A tryptophan on a β-strand, next to a helix bearing both acidic and basic side chains, is the landmark of this site on an ATP-binding protein from Thermomonosporaceae. The binder is a 126-residue nanobody, and both chains are numbered sequentially.

Target: MGGAVPEVWISAADGCDMVRADAVVMFRMDHTGRLTAQLRDEAKVSVTLLEGSSGSGHPPADFHRRLARAIAELADSSGAHLIRAESTDGAWSWISEAL

Starting binder: QVQLQESGGGLVQAGGSLRLSCAASGNVRRILFTGWYRQAPGKERELVASITISGRIDYADSVKGRFTISRDNAKNTVYLQMNSLKPEDTAVYYCAAGRLSFSGDSPVSESSVQYWGQGTQVTVSS

Computed backbone of the complex, before any changes:
């Protein structure tokens, strides 16, 4: 039955943009820790969610899988939510908050 | 702000039961999980049970099968039913609520707690 459609947003790397989770068709993570989201459109636009870096301090290799879990956890919730990456004391997590 | 108010603590004999309540008020839309933590004298605070907005429930191994967390959304209240209590369960129990944090397989961590209750004492005598 119809209920409120959840609005799950993901913060882009620069902190200036937010991407709707349901607009994403693919997450890609490379060996530098760069994470991109490919949007569902004809131009196949990609948005950077995390910038890559040289050296140590990368997110875990499965960090994009954790993002998919965070989106799924919020899929049945009401209201709008923002997901962003955090690194605290070298520990990486996806943090969700209600908007 | 969110305020959390615990109730239901007390003195009980081993083998007995207690039901804790955590009523939330204020901007409750900010609550994405609610959990119960406990701290015994001289020990570190530990997560006992948690429930997320999606209804995912997690328990500490030491309480599985004896404790049950539940939620009444109409009353903005989360309950912890504690059965088969042991002296080792003696602690101050704190209601906690906050954001979700996905740093591993669990969506809940103490670092994501934003709001704490004042605590309620549970004492289990032998």
């Amino acid at each position: 039955m119809g209920g409120a459609v959840p609005e799950v947003w993901i913060s882009a790397a620069d902190g200036c943009d937010m991407v709707r989770a349901d607009a994403v068709v693919m997450f890609r993570m490379d060996h530098t820790g760069r994470l991109t989201a490919q949007l569902r459109d004809e131009a196949k636009v990609s948005v950077t969610l995390l910038e890559g870096s040289s050296g140590s301090g990368h997110p875990p290799a499965d960090f994009h899988r954790r993002l998919a879990r965070a989106i799924a956890e919020l899929a049945d919730s009401s209201g709008a939510h923002l997901i962003r990456a955090e690194s605290t004391d070298g520990a990486w997590s996806w943090i969700s908050e209600a908007l | 702000q969110v305020q959390l108010q615990e109730s239901g603590g007390g003195l009980v004999q081993a083998g007995g039961s207690l039901r804790l309540s955590c009523a939330a008020s204020g901007n409750v839309r900010r609550i994405l999980f609610t959990g119960w933590y406990r701290q015994a004298p001289g020990k570190e605070r530990e997560l006992v049970a948690s429930i997320t907005i999606s209804g995912r429930i997690d328990y500490a191994d030491s309480v599985k099968g004896r404790f049950t967390i539940s939620r009444d959304n109409a009353k903005n209240t989360v309950y912890l039913q504690m059965n088969s209590l042991k002296p080792e369960d003696t602690a101050v129990y704190y209601c906690a609520a906050g954001r979700l944090s996905f740093s591993g397989d669990s969506p809940v961590s103490e670092s994501s707690v934003q709001y704490w209750g004042q605590g309620t004492q549970v004492t289990v005598s032998s």

The binder's CDR3 forms backbone hydrogen bonds with that tryptophan, W94, and with the target's S96. CDR2 meets the target's helix at E73, while CDR1 lies near the end of the strand. All structures and shifts in binding described here are computed, and none is confirmed by experiment. Each candidate is made from the best design so far, the working design, and compared with it.

## Candidate 1: R30T + F102W

In the R30T + F102W variant, the binder's predicted hold on the target is stronger. In CDR3, tryptophan keeps phenylalanine's backbone hydrogen bond with the target's W94 and its contacts with A70 and E73, while its packing shifts from W94 toward R69. Binder position 30, in CDR1, only grazes the target's A98 either way. The larger ring is the likelier contributor, though neither change is tested alone. Both enter the working design.

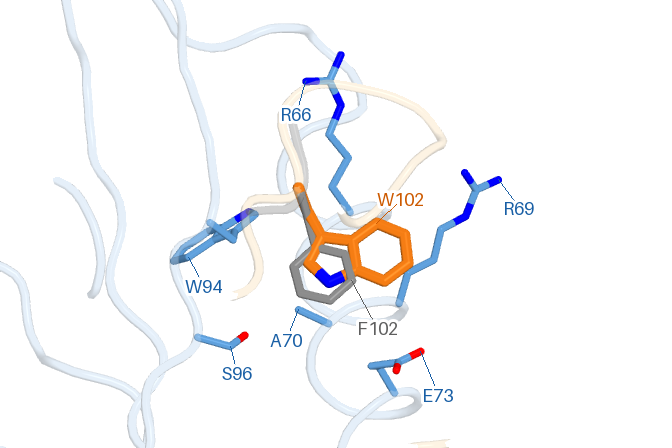
F102W beside the target's R69, A70, E73 and W94, with the old side chain gray, the new one orange and target residues blue. Only one of the repeated predictions is pictured each time, with dashes for its possible hydrogen bonds; the text goes by what most predictions agree on, which may be fewer bonds.

## Candidate 2: D105L

Introduce D105L and what you get is a steep decline in predicted binding. The CDR3 aspartate forms a salt bridge with the target's R69, which uncharged leucine cannot replace, and the complex is no longer modelled reliably. The charge pair may matter at this stage, or leucine may suit the loop poorly. D105 stays.

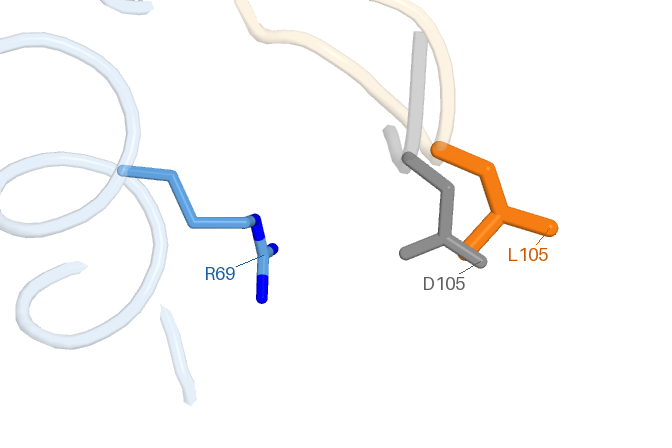
D105L with the target's R69.

## Candidate 3: I53N + L100E

For this binder, I53N + L100E is predicted to hinder binding severely. The binder's I53, in CDR2, rests against the target's S77, and its L100, in CDR3, against E73 and S96. The candidate has no dependable bound structure. Both changes make a nonpolar contact polar, and glutamate may be repelled by the target's E73, but their effects cannot be separated. Neither is kept.

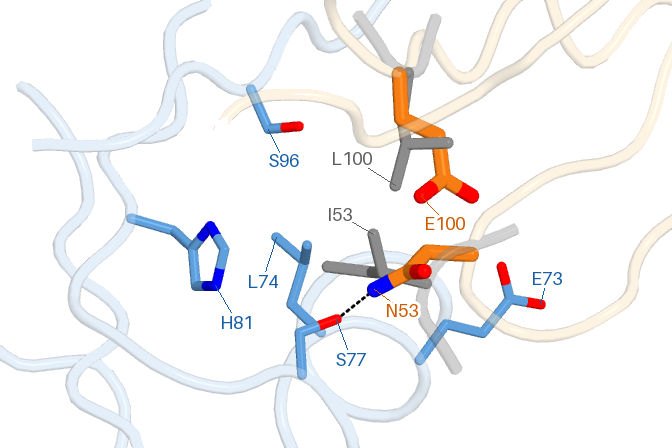
I53N + L100E near the target's E73, S77 and S96.

## Candidate 4: L100I + S103K

Carrying L100I + S103K, the binder forms a weaker predicted interaction than the working design does. Isoleucine preserves the backbone hydrogen bond with the target's S96 and the contact with E73, but no longer nestles against S96, perhaps because it branches closer to the backbone. Lysine retains serine's contacts with the target's R66 and S93, while bringing positive charge near that arginine. Either change could be responsible, and both are dropped.

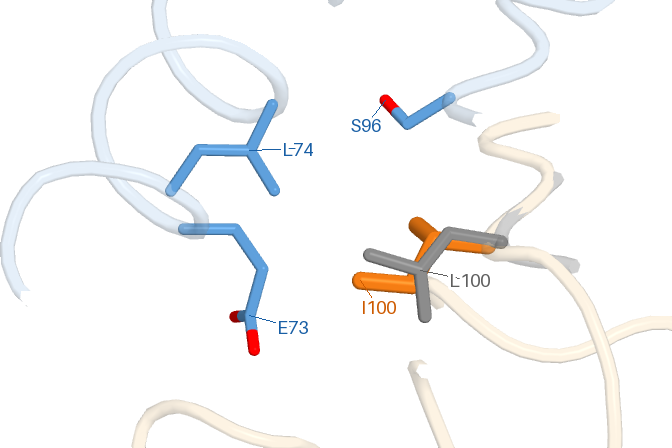
L100I with the target's E73, L74 and S96.

## Candidate 5: L100W + S101T

With L100W + S101T, the modelled binder may well bind the target far less avidly. No trustworthy placement emerges. Tryptophan may be too large for leucine's space between the target's E73 and S96, while threonine adds a branch where the binder's S101 skims the strand from S93 to I95. The working design stands.

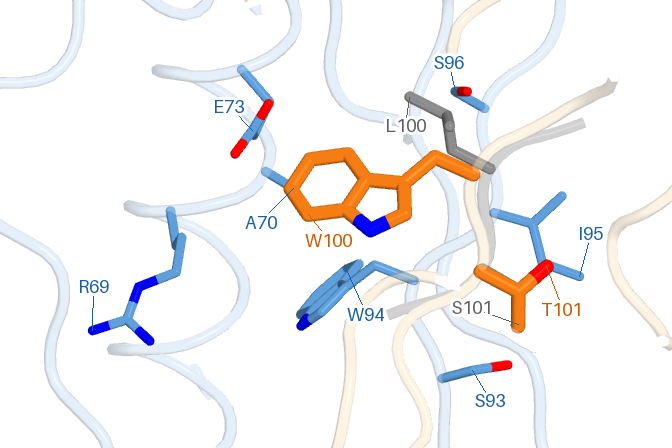
L100W + S101T near the target's E73 and its strand from S93 to S96.

## Candidate 6: R99K + G104F

The predicted effect of R99K + G104F is a decrease in binding. In CDR3, lysine gains a salt bridge with the target's E97, but gives up arginine's contact with I95 and remains near the like-charged R84. Phenylalanine finds no lasting partner where glycine brushed the target's R66. The binder also loses L100's contact with E73 and D105's bridge to R69, suggesting a disturbed loop. The pair is discarded.

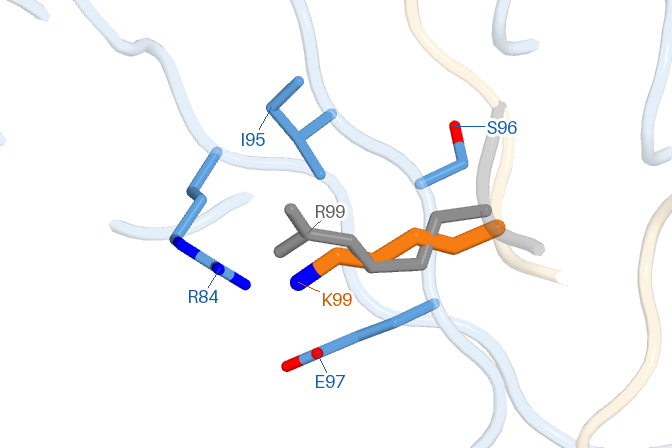
R99K among the target's R84, I95 and E97.

## Candidate 7: S54Y + R99P

In the S54Y + R99P variant, the computed grip on the target is weaker. In CDR2, tyrosine keeps the hydrogen bond to the target's E73 and extends to D76 and S77. Proline escapes the like charge of the target's R84 and still meets I95, but loses E97.

Elsewhere, the binder's R56 pairs with E73 while approaching the positive R69, and its W102 reaches L74, but its T52 and L100 both let go of E73. The new contacts apparently do not repay the losses, and neither change is adopted.

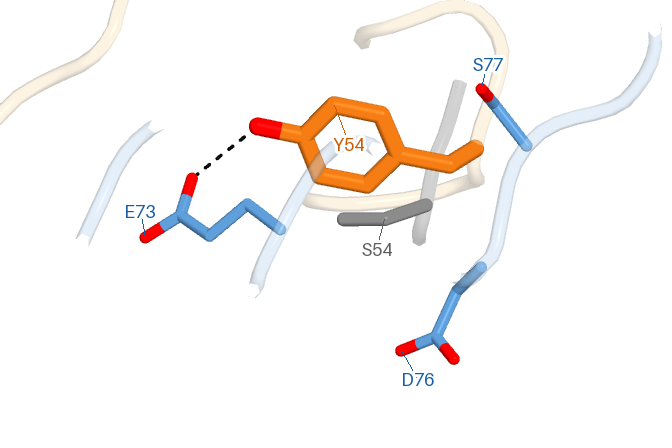
S54Y with the target's E73, D76 and S77.

## Candidate 8: I53M

Introduce I53M and the prediction is a sharp fall in binding. The binder's contact with the target's S77 gives way to an uncertain docking arrangement. Methionine is also hydrophobic, so the position probably needs isoleucine's compact, branched shape, which asparagine lacks too. I53 remains.

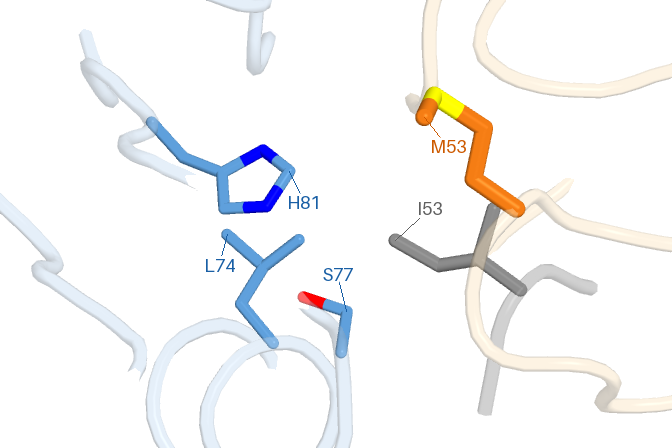
I53M near the target's L74, S77 and H81.

## Candidate 9: R29F + S54H

For this binder, R29F + S54H is expected to hinder binding greatly. In CDR1, R29 donates a hydrogen bond to the backbone of the target's L99, which a phenylalanine side chain cannot do. Histidine puts a ring where the binder's small S54 bonds to the target's E73. Without a credible model of the complex, the cost cannot be divided between them. Both are set aside.

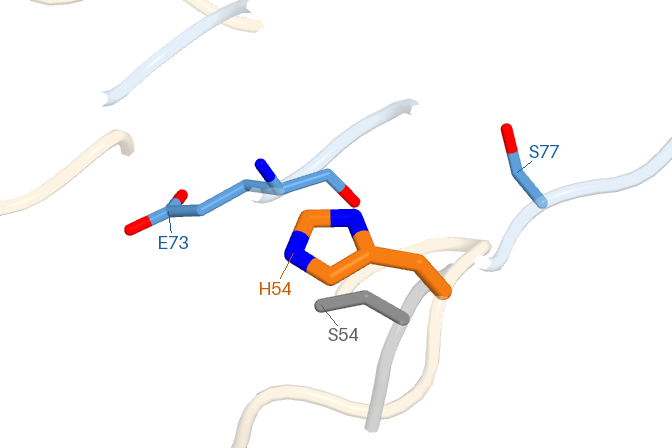
S54H with the target's E73 and S77.

## Candidate 10: L100E + G104R

Carrying L100E + G104R, the binder is predicted to interact far more weakly than the working design. Its position on the target is unresolved. Glutamate again replaces the leucine beside the target's acidic E73, and arginine replaces a glycine near the basic R66. Like-charge repulsion is plausible at both places, and neither change is retained.

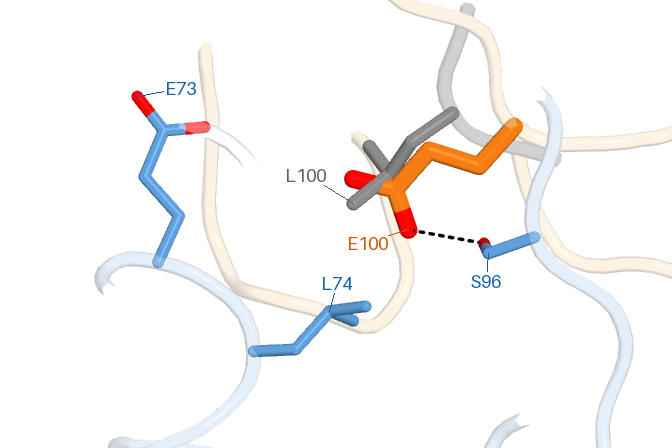
L100E near the target's E73, L74 and S96.

## Candidate 11: L32Y

With L32Y, the binder may well bind more avidly, according to the prediction. The CDR1 leucine touches the target's H81, S96 and E97. Tyrosine keeps these contacts, reaches L74 and A98, and hydrogen-bonds to H81 and the backbone of E97. A ring tipped with a hydroxyl seems well suited to a spot offering both nonpolar surface and polar partners.

Neighbouring contacts adjust: the binder's W102 reaches L74, L100 bonds further to S96 and S54 meets D76, while T52 and S54 lose packing against E73 and R99 against E97. L32Y joins the working design.

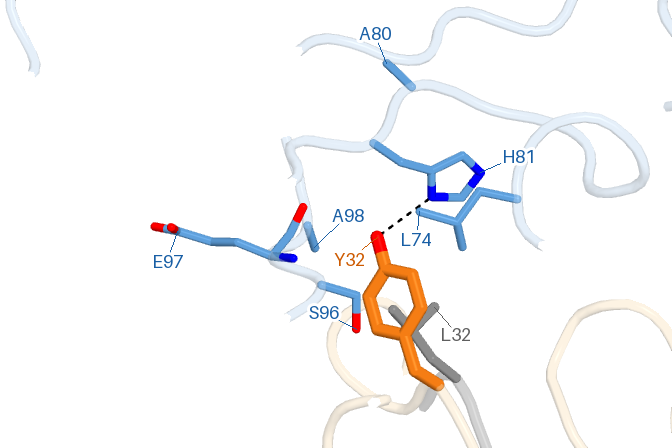
L32Y among the target's L74, H81, S96, E97 and A98.

## Candidate 12: R29I + S54R

For R29I + S54R, the computed result is a large decrease in binding. Isoleucine loses the hydrogen bond to the target's L99 backbone and merely brushes A98. The new arginine forms a salt bridge with the target's D76 and bonds to the A72 backbone, but binder positions 52 and 54 both lose their hydrogen bonds to E73. The added charge pair apparently cannot make up for these losses, so the working design is unchanged.

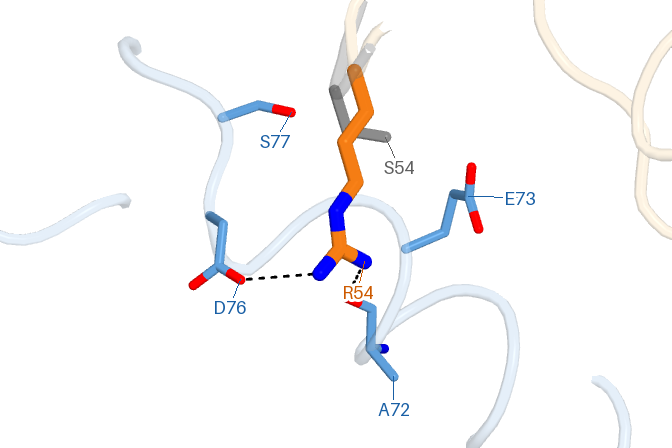
S54R with the target's A72, E73 and D76.

## Candidate 13: W102I

In the W102I variant, the binder's predicted hold is much weaker. By now the tryptophan spans the target's helix at A70, E73 and L74 and its strand from W94 to S96. Isoleucine touches only R66 and A70, and the backbone bond with W94 disappears. CDR1 finds new bonds to the target's A98 and E73, but the binder's Y32 leaves H81 and S96. The large ring seems to seat the wider interface, and it stays.

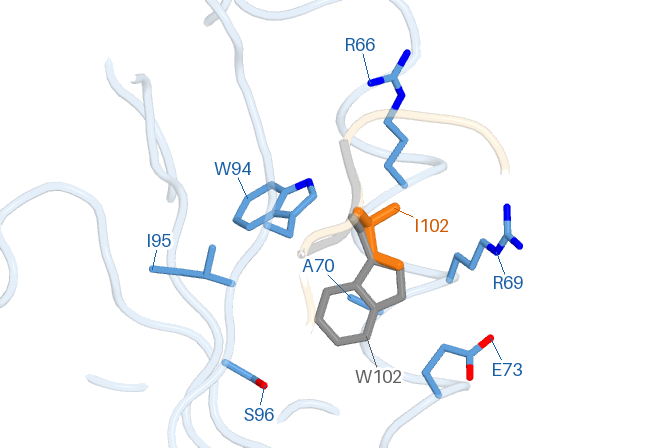
W102I between the target's R66, A70 and E73 and its strand from W94 to S96.

## Candidate 14: Y32K + R99Y

Introduce Y32K + R99Y and predicted binding declines steeply. No convincing complex is obtained. Flexible lysine is unlikely to reproduce the tyrosine's ring contacts and hydrogen bonds around the target's H81 and E97. Removing the binder's R99 should relieve repulsion from the target's R84, but any benefit is hidden in this pairing. Neither change goes forward.

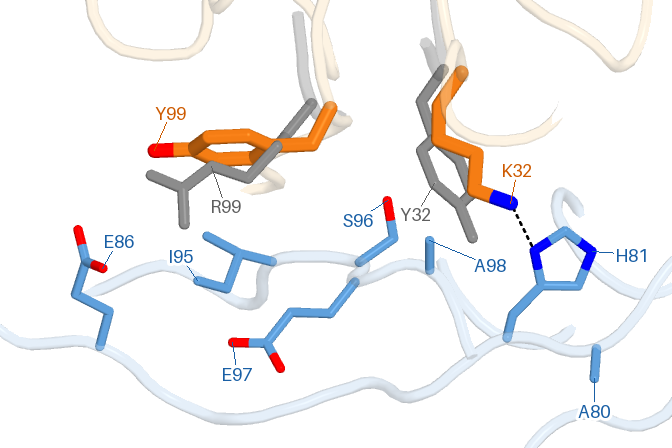
Y32K + R99Y near the target's H81, E86, I95 and E97.

## Candidate 15: S103G + S112D

For this binder, S103G + S112D helps predicted binding. Glycine keeps the backbone hydrogen bond to the target's R66 and sheds serine's contact with S93. Binder position 112, also in CDR3, has no persistent target contact before or after, and the binder's S54 loses touch with D76. These contacts do not explain the gain, though loop flexibility or overall charge might contribute. Both changes are carried forward.

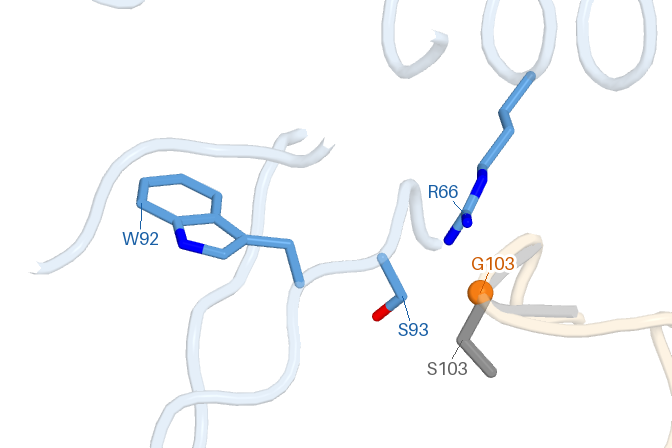
S103G with the target's R66, W92 and S93.

## Candidate 16: D105P + S106N

Carrying D105P + S106N, the binder forms a predicted interaction that roughly matches that of the working design. Neither CDR3 position holds the target, before or after. The binder's D105 no longer bridges to the target's R69 in the working design, which may explain why replacing it is tolerated here but costly in candidate 2. The pair is not adopted.

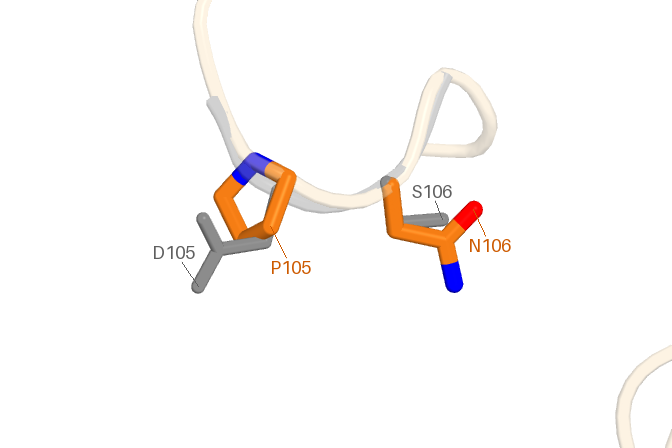
D105P + S106N, with no target residue close enough to be drawn.

## Candidate 17: S101Y + G104P

With S101Y + G104P, the binder is expected to bind far less avidly. Tyrosine trades serine's hydrogen bond to the target's S93 for packing against S93 and I95. Proline presses against the target's R66, and the binder's neighbouring G103 loses its backbone bond to that residue. Added bulk or a stiffened turn could account for the result. Both changes are dropped.

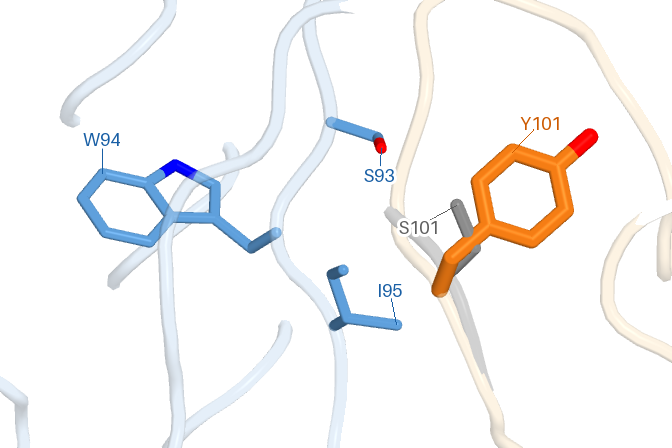
S101Y along the target's S93, W94 and I95.

## The resulting design

The best design overall is candidate 15, which carries R30T + L32Y + F102W + S103G + S112D. Its interface is modelled with confidence, and its predicted binding is far better than that of the starting binder.

Final binder: QVQLQESGGGLVQAGGSLRLSCAASGNVRTIYFTGWYRQAPGKERELVASITISGRIDYADSVKGRFTISRDNAKNTVYLQMNSLKPEDTAVYYCAAGRLSWGGDSPVSESDVQYWGQGTQVTVSS

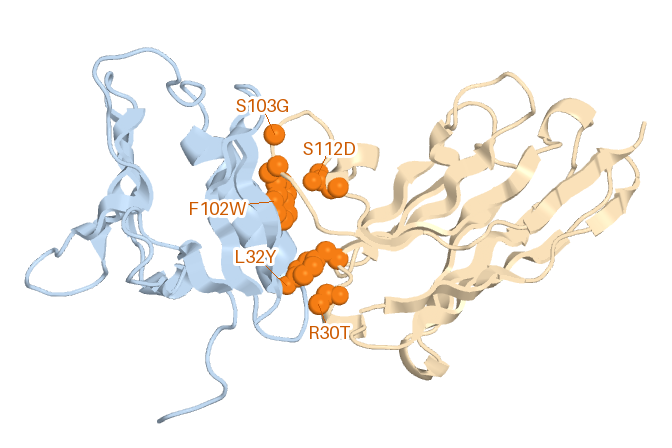
The whole final complex, with the target pale blue, the binder pale orange and the side chains that differ from the start as orange spheres.

## What the target asks of a binder

The predictions favor an aromatic anchor at each of two binder positions: tryptophan at 102, spanning the target's helix and strand, and tyrosine at 32, bonding to the target's H81 and the backbone of E97 and A98. Each is supported by a single-change comparison, as is isoleucine at 53 against the target's S77.

The other preferences rest on paired changes and modelled contacts. In CDR3 they favor leucine at 100, serine at 101 and glycines at 103 and 104, preserving hydrogen bonds to the target's S96, W94, S93 and R66. The binder's small hydroxyl residues T52 and S54 suit the target's E73, and its R29 supplies a donor for the L99 backbone. Its R99 ends up bridging to the target's E86 despite the nearby R84.

The predictions argue against shrinking the ring at 102, adding charge or bulk at 100, and crowding 54, 101 or 104. New salt bridges and broader packing appear to be poor trades here when they displace existing contacts with the target's E73, R66 or strand.